A nanobody against clostridial HPr, one substitution at a time

We started with a 120-residue nanobody modelled against a mostly helical face of its target, the phosphocarrier protein HPr from Clostridium.

Target sequence: MEKKLILKAENGIHARPAANIATLCNKFKSDIKLNGCNCKSIMNLMSSGIKKGQEITIVTSGEDEKEAMDALVELLNTLD

Starting nanobody: QVQLVESGGGVVQPGRSLRLSCAASGFKIIFFTMGWYRQAPGKQRELVASIVGFLGKINYADSVKGRFTISRDNSKNTMYLQMNSLKPEDTAVYYCAKEGYVDGKREDYWGQGTQVTVSS

Structure prediction before any mutation:
Amino acid sequence: MEKKLILKAENGIHARPAANIATLCNKFKSDIKLNGCNCKSIMNLMSSGIKKGQEITIVTSGEDEKEAMDALVELLNTLD
Amino acid sequence: QVQLVESGGGVVQPGRSLRLSCAASGFKIIFFTMGWYRQAPGKQRELVASIVGFLGKINYADSVKGRFTISRDNSKNTMYLQMNSLKPEDTAVYYCAKEGYVDGKREDYWGQGTQVTVSS
Repeated sequence: MEKKLILKAENGIHARPAANIATLCNKFKSDIKLNGCNCKSIMNLMSSGIKKGQEITIVTSGEDEKEAMDALVELLNTLD
Repeated sequence: QVQLVESGGGVVQPGRSLRLSCAASGFKIIFFTMGWYRQAPGKQRELVASIVGFLGKINYADSVKGRFTISRDNSKNTMYLQMNSLKPEDTAVYYCAKEGYVDGKREDYWGQGTQVTVSS
């Protein structure tokens, strides 16, 4: 599955948002990518360079890909 | 497929307690913003308490702070509202709600409601 959204988080994906995203994504069996970065790795998320106002492409692939997509979209929309 | 079923409403005297339950199906409550709303006769539906998404920030209406406690049991996929020190003004139909989106617009899912009546 693929969806796009605009990141609202003031400081992009820093350590705290990255840890929250990785914690969520690790609850799913699917592969999950944000702009090609592995969402299950804090290190990859922090190195993504994603900033406030940037478009994020979310890709989920696997058994629970729909559930993973819905959960991640909710989290990304609630980050500030 | 999303279903929300409230229970635990009833008639009680002022100062007593009730616990409402919202059994959810079709999604896992840990990942989504959910809330309790109430509607008294002749009034608009109002937010009572909410848990915001996976991170779980909790909000309360000023009128219930210190008396009501929202919680969730993720293993039972159930949200609760503990209502202590009930007042006649708490009389309303209480609804469980889940945030949802249709075409980018917010469209909430609602339960059937459970009546809470506080009177002598």

Numbering runs sequentially along each chain and follows no antibody scheme. In the binder's CDR1, Phe31 lay against HPr's Leu24, Lys27, Phe28 and Ala71, Phe32 rested on its Asp70 and Glu74, and Thr33 hydrogen-bonded to that glutamate. In CDR2, Val52 met the target's Thr78, Phe54 covered its Thr23, Leu24 and Lys27, and Leu55 reached its Asn20 and Leu75.

All structures and binding outcomes here were predictions, with no experiment behind them. Each mutant was compared with the parent, meaning the best design up to that point.

1. The predicted effect of p.Gly53Asp on affinity was severely detrimental. The binder's Gly53, in CDR2, had just grazed HPr's Glu74, and with aspartate there the complex could not be modelled reliably. A new side chain may have lacked room, or its charge may have repelled the glutamate. Glycine stayed.

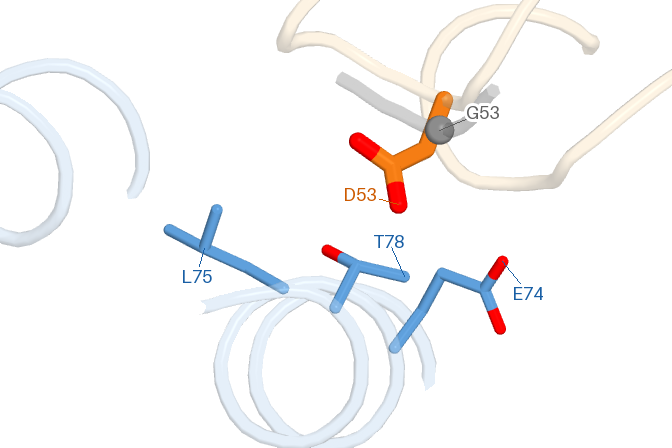
The p.Gly53Asp mutant laid onto the parent's pose, with the old residue gray, the new one orange, and target Glu74, Leu75 and Thr78 blue. Each close-up shows one of several predicted models, with close polar atoms joined by dashes; the discussion ignores those that don't recur across predictions.

2. The p.Val52Asp mutant was expected to show far weaker binding than the parent. Valine had rested against the target's Thr78, whereas the mutant found no dependable placement. Burying a carboxylate in place of a small hydrophobic group was probably too costly, and valine was kept.

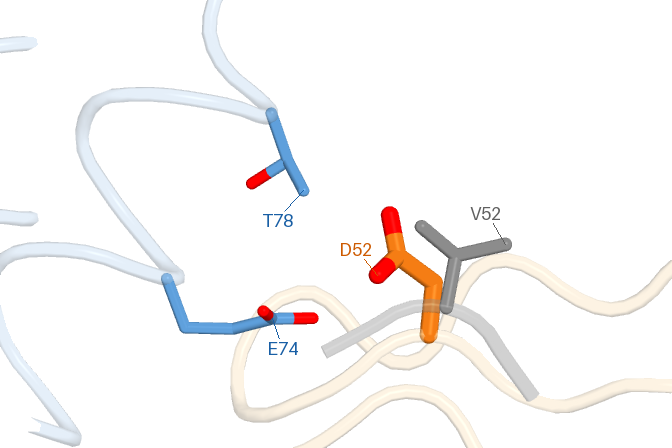
The p.Val52Asp mutant laid onto the parent's pose, beside target Glu74 and Thr78.

3. The p.Ile30Glu mutant probably bound more strongly, according to the prediction. Isoleucine at this CDR1 position had made no lasting contact, but glutamate lay along HPr's Lys27 and formed a salt bridge with it. Pairing opposite charges plausibly explained the gain, and this mutant became the parent.

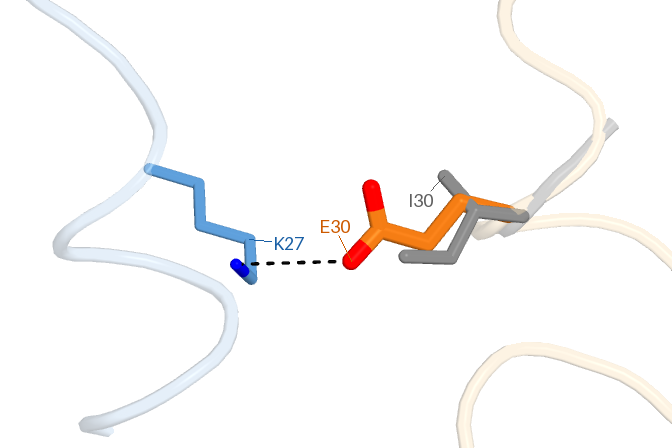
The p.Ile30Glu substitution with target Lys27.

4. For p.Tyr101Arg, no real effect on affinity was expected. The CDR3 tyrosine had leaned on the target's Val73, while arginine only brushed its Asn77. The ring's contact seemed to matter little in this parent, which was retained.

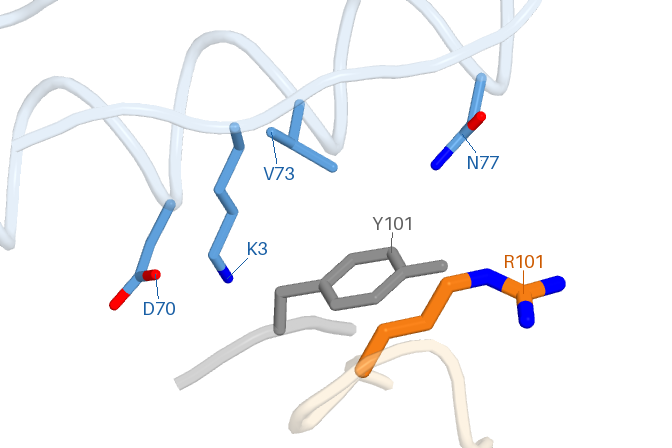
The p.Tyr101Arg substitution with target Lys3, Asp70, Val73 and Asn77.

5. The p.Thr33Tyr mutant was predicted to show much weaker binding than the parent. Threonine had hydrogen-bonded to HPr's Glu74 through both backbone and side chain, and tyrosine left the binding mode uncertain. Its large, rigid ring may not have fitted, and the substitution was dropped.

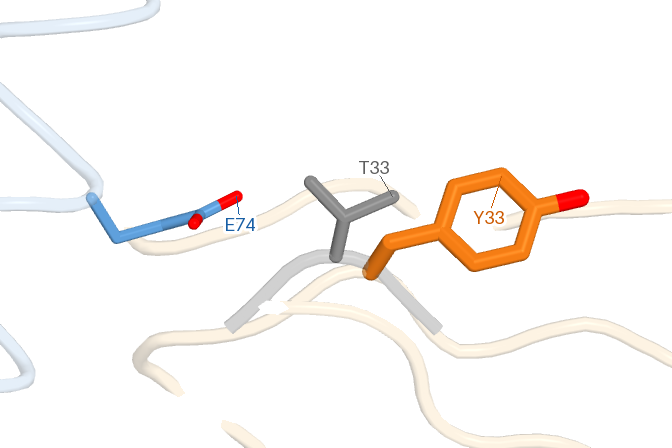
The p.Thr33Tyr substitution beside target Glu74.

6. The p.Asp103Gln mutant, as modelled, bound about as strongly as the parent. The CDR3 aspartate had made a backbone hydrogen bond to the target's Asp70 while bringing like charges close. Glutamine kept the bond and removed that pairing, apparently to little benefit, so aspartate remained.

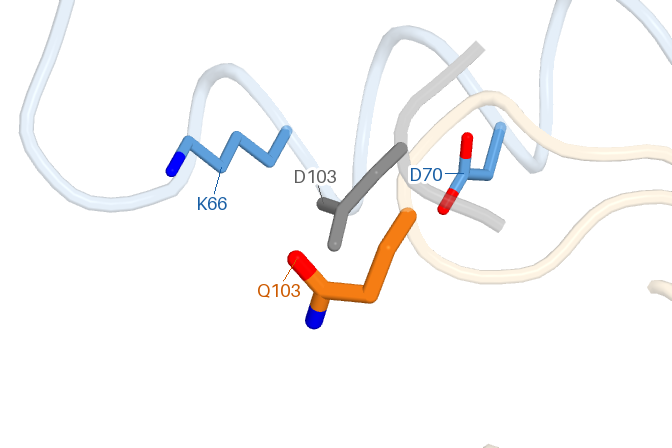
The p.Asp103Gln substitution with target Lys66 and Asp70.

7. The computed effect of p.Glu30Arg on affinity was detrimental. The salt bridge to HPr's Lys27 gave way to neighbouring positive charges, and the binder's Glu99 also came close to the like-charged target Glu74. This supported a preference for an acid at position 30, where glutamate stayed.

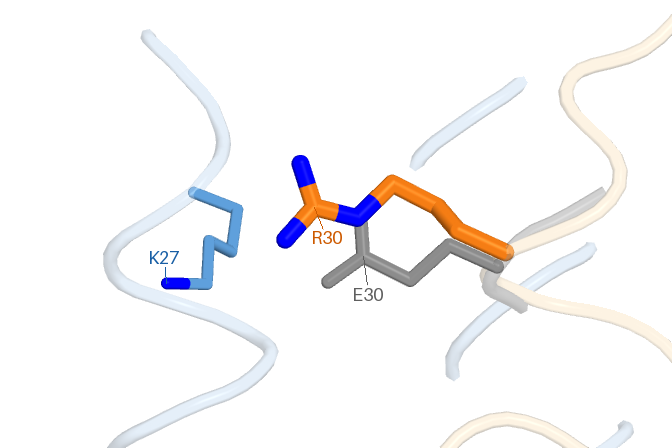
The p.Glu30Arg substitution beside target Lys27.

8. The p.Lys105Glu mutant was expected to show binding on par with the parent. Neither residue at this CDR3 position engaged HPr consistently, which may be why a full charge reversal made so little difference. It was not carried forward.

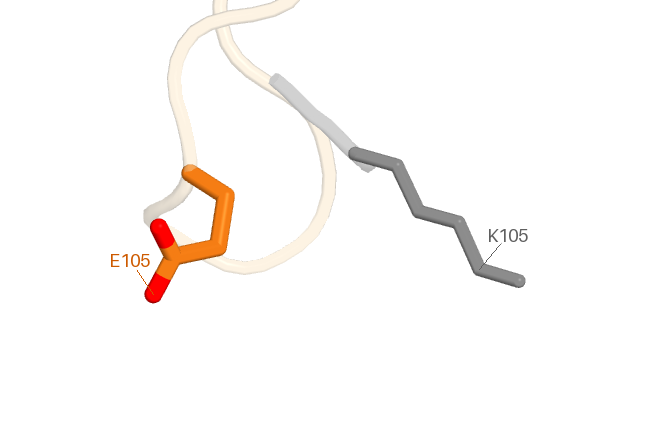
The p.Lys105Glu site, with the parent laid onto the mutant's pose and no target residue near enough to draw.

9. The p.Asp108Tyr mutant was predicted to bind more strongly, and became the parent. Neither aspartate nor tyrosine here in CDR3 held a contact with HPr, but the binder's Arg106 gained a salt bridge to target Glu74. The benefit was presumably indirect: removing a nearby acid may have freed the arginine or shifted the loop.

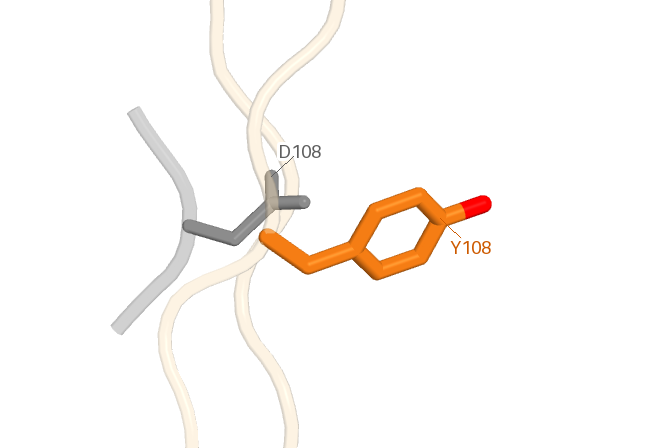
The p.Asp108Tyr site, with no target residue near enough to draw.

10. For p.Phe54Thr, the modelled effect on affinity was detrimental. Phenylalanine had spanned HPr's Thr23, Leu24 and Lys27, while threonine scarcely reached the leucine. The binder's Glu30 also stopped lying against target Lys27, and its Arg106 lost the bridge to target Glu74. Threonine seemed too small to cover this stretch of helix, and the ring stayed.

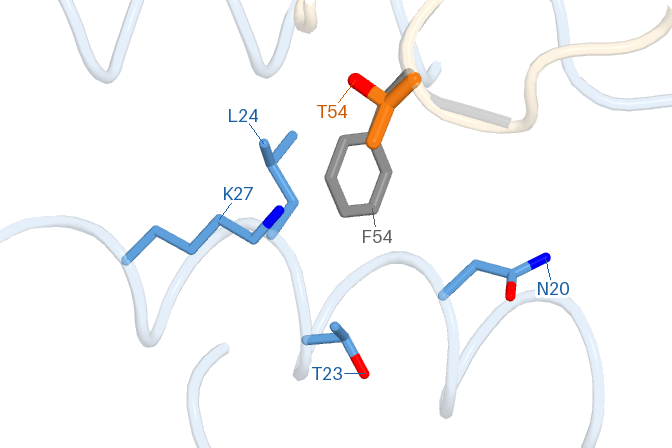
The p.Phe54Thr substitution with target Asn20, Thr23, Leu24 and Lys27.

11. The p.Leu55Tyr mutant was expected to show weaker binding than the parent. Tyrosine preserved leucine's contacts with HPr's Asn20 and Leu75 and even added a hydrogen bond to that asparagine's backbone. The contacts therefore did not explain the loss. Leucine was kept.

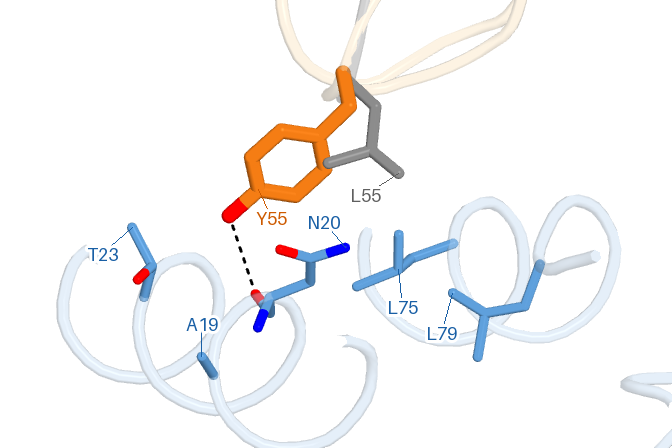
The p.Leu55Tyr substitution with target Ala19, Asn20, Thr23, Leu75 and Leu79.

12. The p.Thr33Lys mutant was computed to bind about as strongly as the parent, and was not adopted. Lysine gave up threonine's hydrogen bonds to target Glu74 and only skimmed it. Perhaps its positive charge compensated, and its flexible chain could bend clear where tyrosine's ring could not.

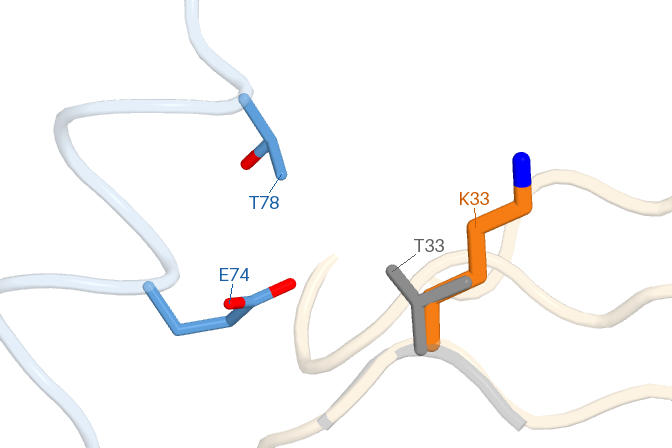
The p.Thr33Lys substitution with target Glu74 and Thr78.

13. No appreciable effect on affinity was predicted for p.Phe31Tyr. Tyrosine occupied the same patch of HPr, formed by Leu24, Lys27, Phe28 and Ala71, although the binder's Glu30 fitted less closely against that lysine. The hydroxyl appeared tolerable without offering an advantage, so phenylalanine remained.

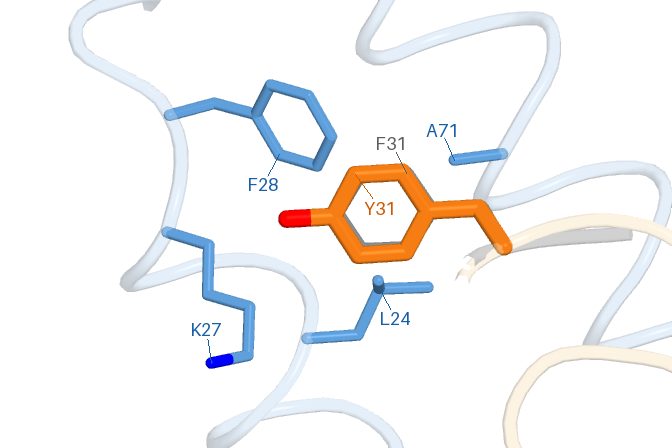
The p.Phe31Tyr substitution among target Leu24, Lys27, Phe28 and Ala71.

14. The p.Phe31Trp mutant was expected to show binding comparable to the parent's. Tryptophan covered the same patch and extended to HPr's Glu67, hydrogen-bonding to it. The binder's Lys28 also settled against that glutamate in a salt bridge, but its Glu30 lost both packing and bridge with target Lys27. Gains and losses may have cancelled, and the parent stood.

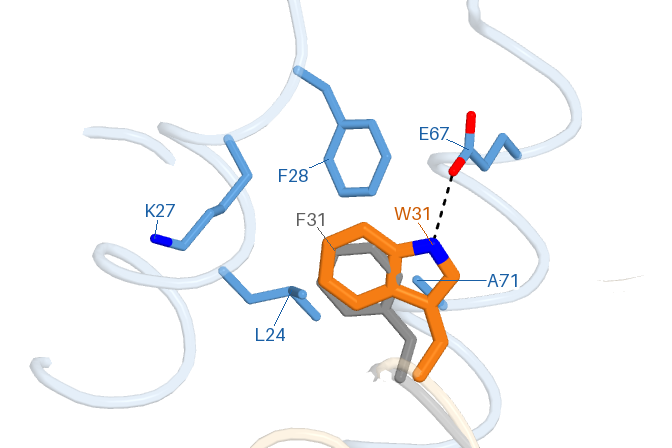
The p.Phe31Trp substitution among target Leu24, Lys27, Phe28, Glu67 and Ala71.

15. The p.Ile29Leu mutant, by prediction, bound about as strongly as the parent. Neither isomer at this CDR1 position stayed in touch with HPr. The binder lost Glu30's packing against target Lys27 and Arg106's bridge to target Glu74, which cautioned against treating either as essential. Isoleucine stayed.

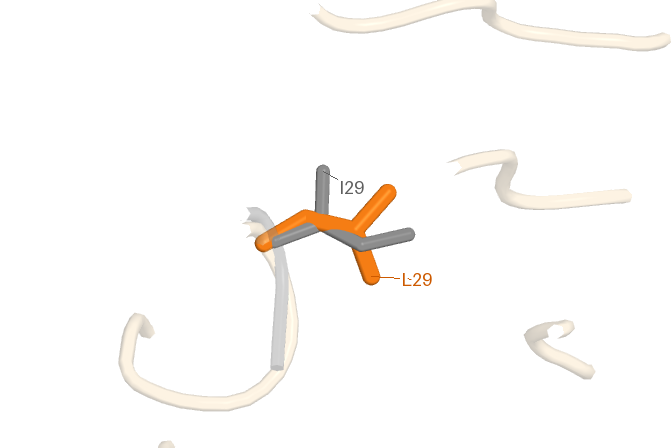
The p.Ile29Leu site, with no target residue within drawing range.

16. The predicted effect of p.Glu99Gly on affinity was strongly beneficial. Both residues at this CDR3 position made only glancing contact with HPr's Glu74. Elsewhere, the binder's Phe32 gained contact with target Ala71, while its Glu30 kept the bridge to target Lys27 but lost the close packing. These shifts seemed small for so large a gain. Removing a negative charge near target Glu74 was a plausible cause, as was extra room or loop flexibility. This mutant became the parent.

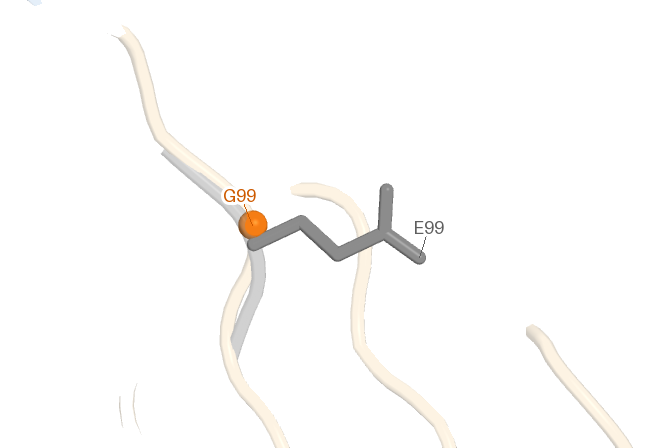
The p.Glu99Gly site, with no target residue close enough to draw.

17. The p.Thr33Lys mutant, now made in the Gly99 background, was expected to show binding on par with the parent. This time lysine kept the backbone hydrogen bond to HPr's Glu74, while the side-chain bond was lost, along with binder Val52's contact with target Thr78. Lysine again seemed tolerated, but threonine was retained.

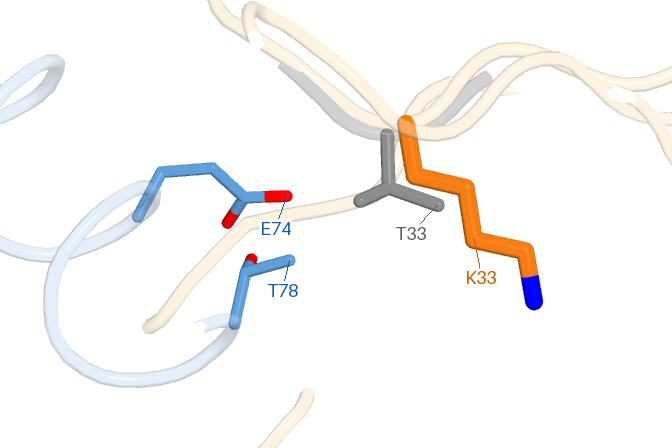
The p.Thr33Lys substitution beside target Glu74 and Thr78.

18. The p.Phe54Tyr mutant was modelled as binding about as strongly as the parent. Either ring covered HPr's Thr23, Leu24 and Lys27. Set beside the threonine result, this suggested that broad ring coverage mattered and the hydroxyl did not. Phenylalanine stayed.

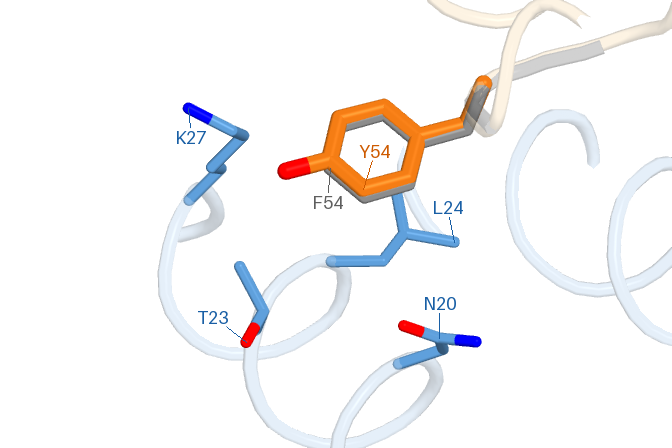
The p.Phe54Tyr substitution with target Asn20, Thr23, Leu24 and Lys27.

19. The computed effect of p.Phe31Val on affinity was severely detrimental. Valine still touched HPr's Leu24 and Ala71 but no longer reached its Lys27 or Phe28. Since tyrosine and tryptophan had both been tolerated, the site appeared to need the reach of an aromatic ring. The parent was kept.

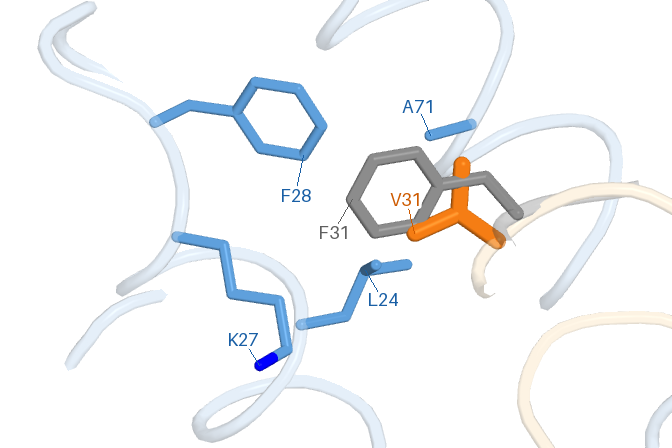
The p.Phe31Val substitution among target Leu24, Lys27, Phe28 and Ala71.

The best design overall was p.Ile30Glu + p.Glu99Gly + p.Asp108Tyr. It was predicted to bind far better than the starting nanobody, and its interface was modelled with confidence.

Final sequence: QVQLVESGGGVVQPGRSLRLSCAASGFKIEFFTMGWYRQAPGKQRELVASIVGFLGKINYADSVKGRFTISRDNSKNTMYLQMNSLKPEDTAVYYCAKGGYVDGKREYYWGQGTQVTVSS

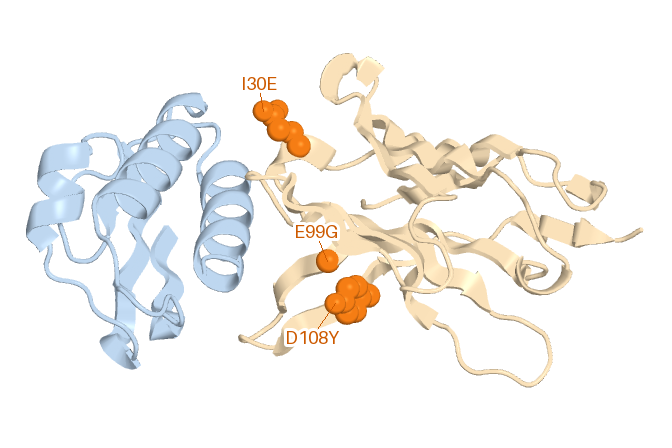
The whole final complex, with HPr pale blue, the nanobody pale orange, and side chains that differ from the start as orange spheres.

So what did this target want from a binder? The predictions favored aromatic rings at binder positions 31 and 54, covering the surface around HPr's Leu24 and Lys27. Beside them, they favored Val52 against target Thr78, Leu55 against target Asn20 and Leu75, and glycine at position 53, though each faced only one alternative. The binder's Phe32 lay on target Asp70, Ala71 and Glu74 but was never varied.

The predictions also favored matching the local charge, with an acid at binder position 30 opposite HPr's Lys27. Around the target's Glu74, the preferred binder offered threonine at 33, where lysine did about as well, a salt bridge from Arg106, and glycine in place of the acid at 99. Tyrosine at 108 helped without any steady contact of its own, while charge changes at 101, 103 and 105 made little difference.

The binder substitutions to avoid, on these predictions, were small side chains at 31 or 54, aspartate at 52 or 53, tyrosine at 33 or 55, and a positive charge at 30.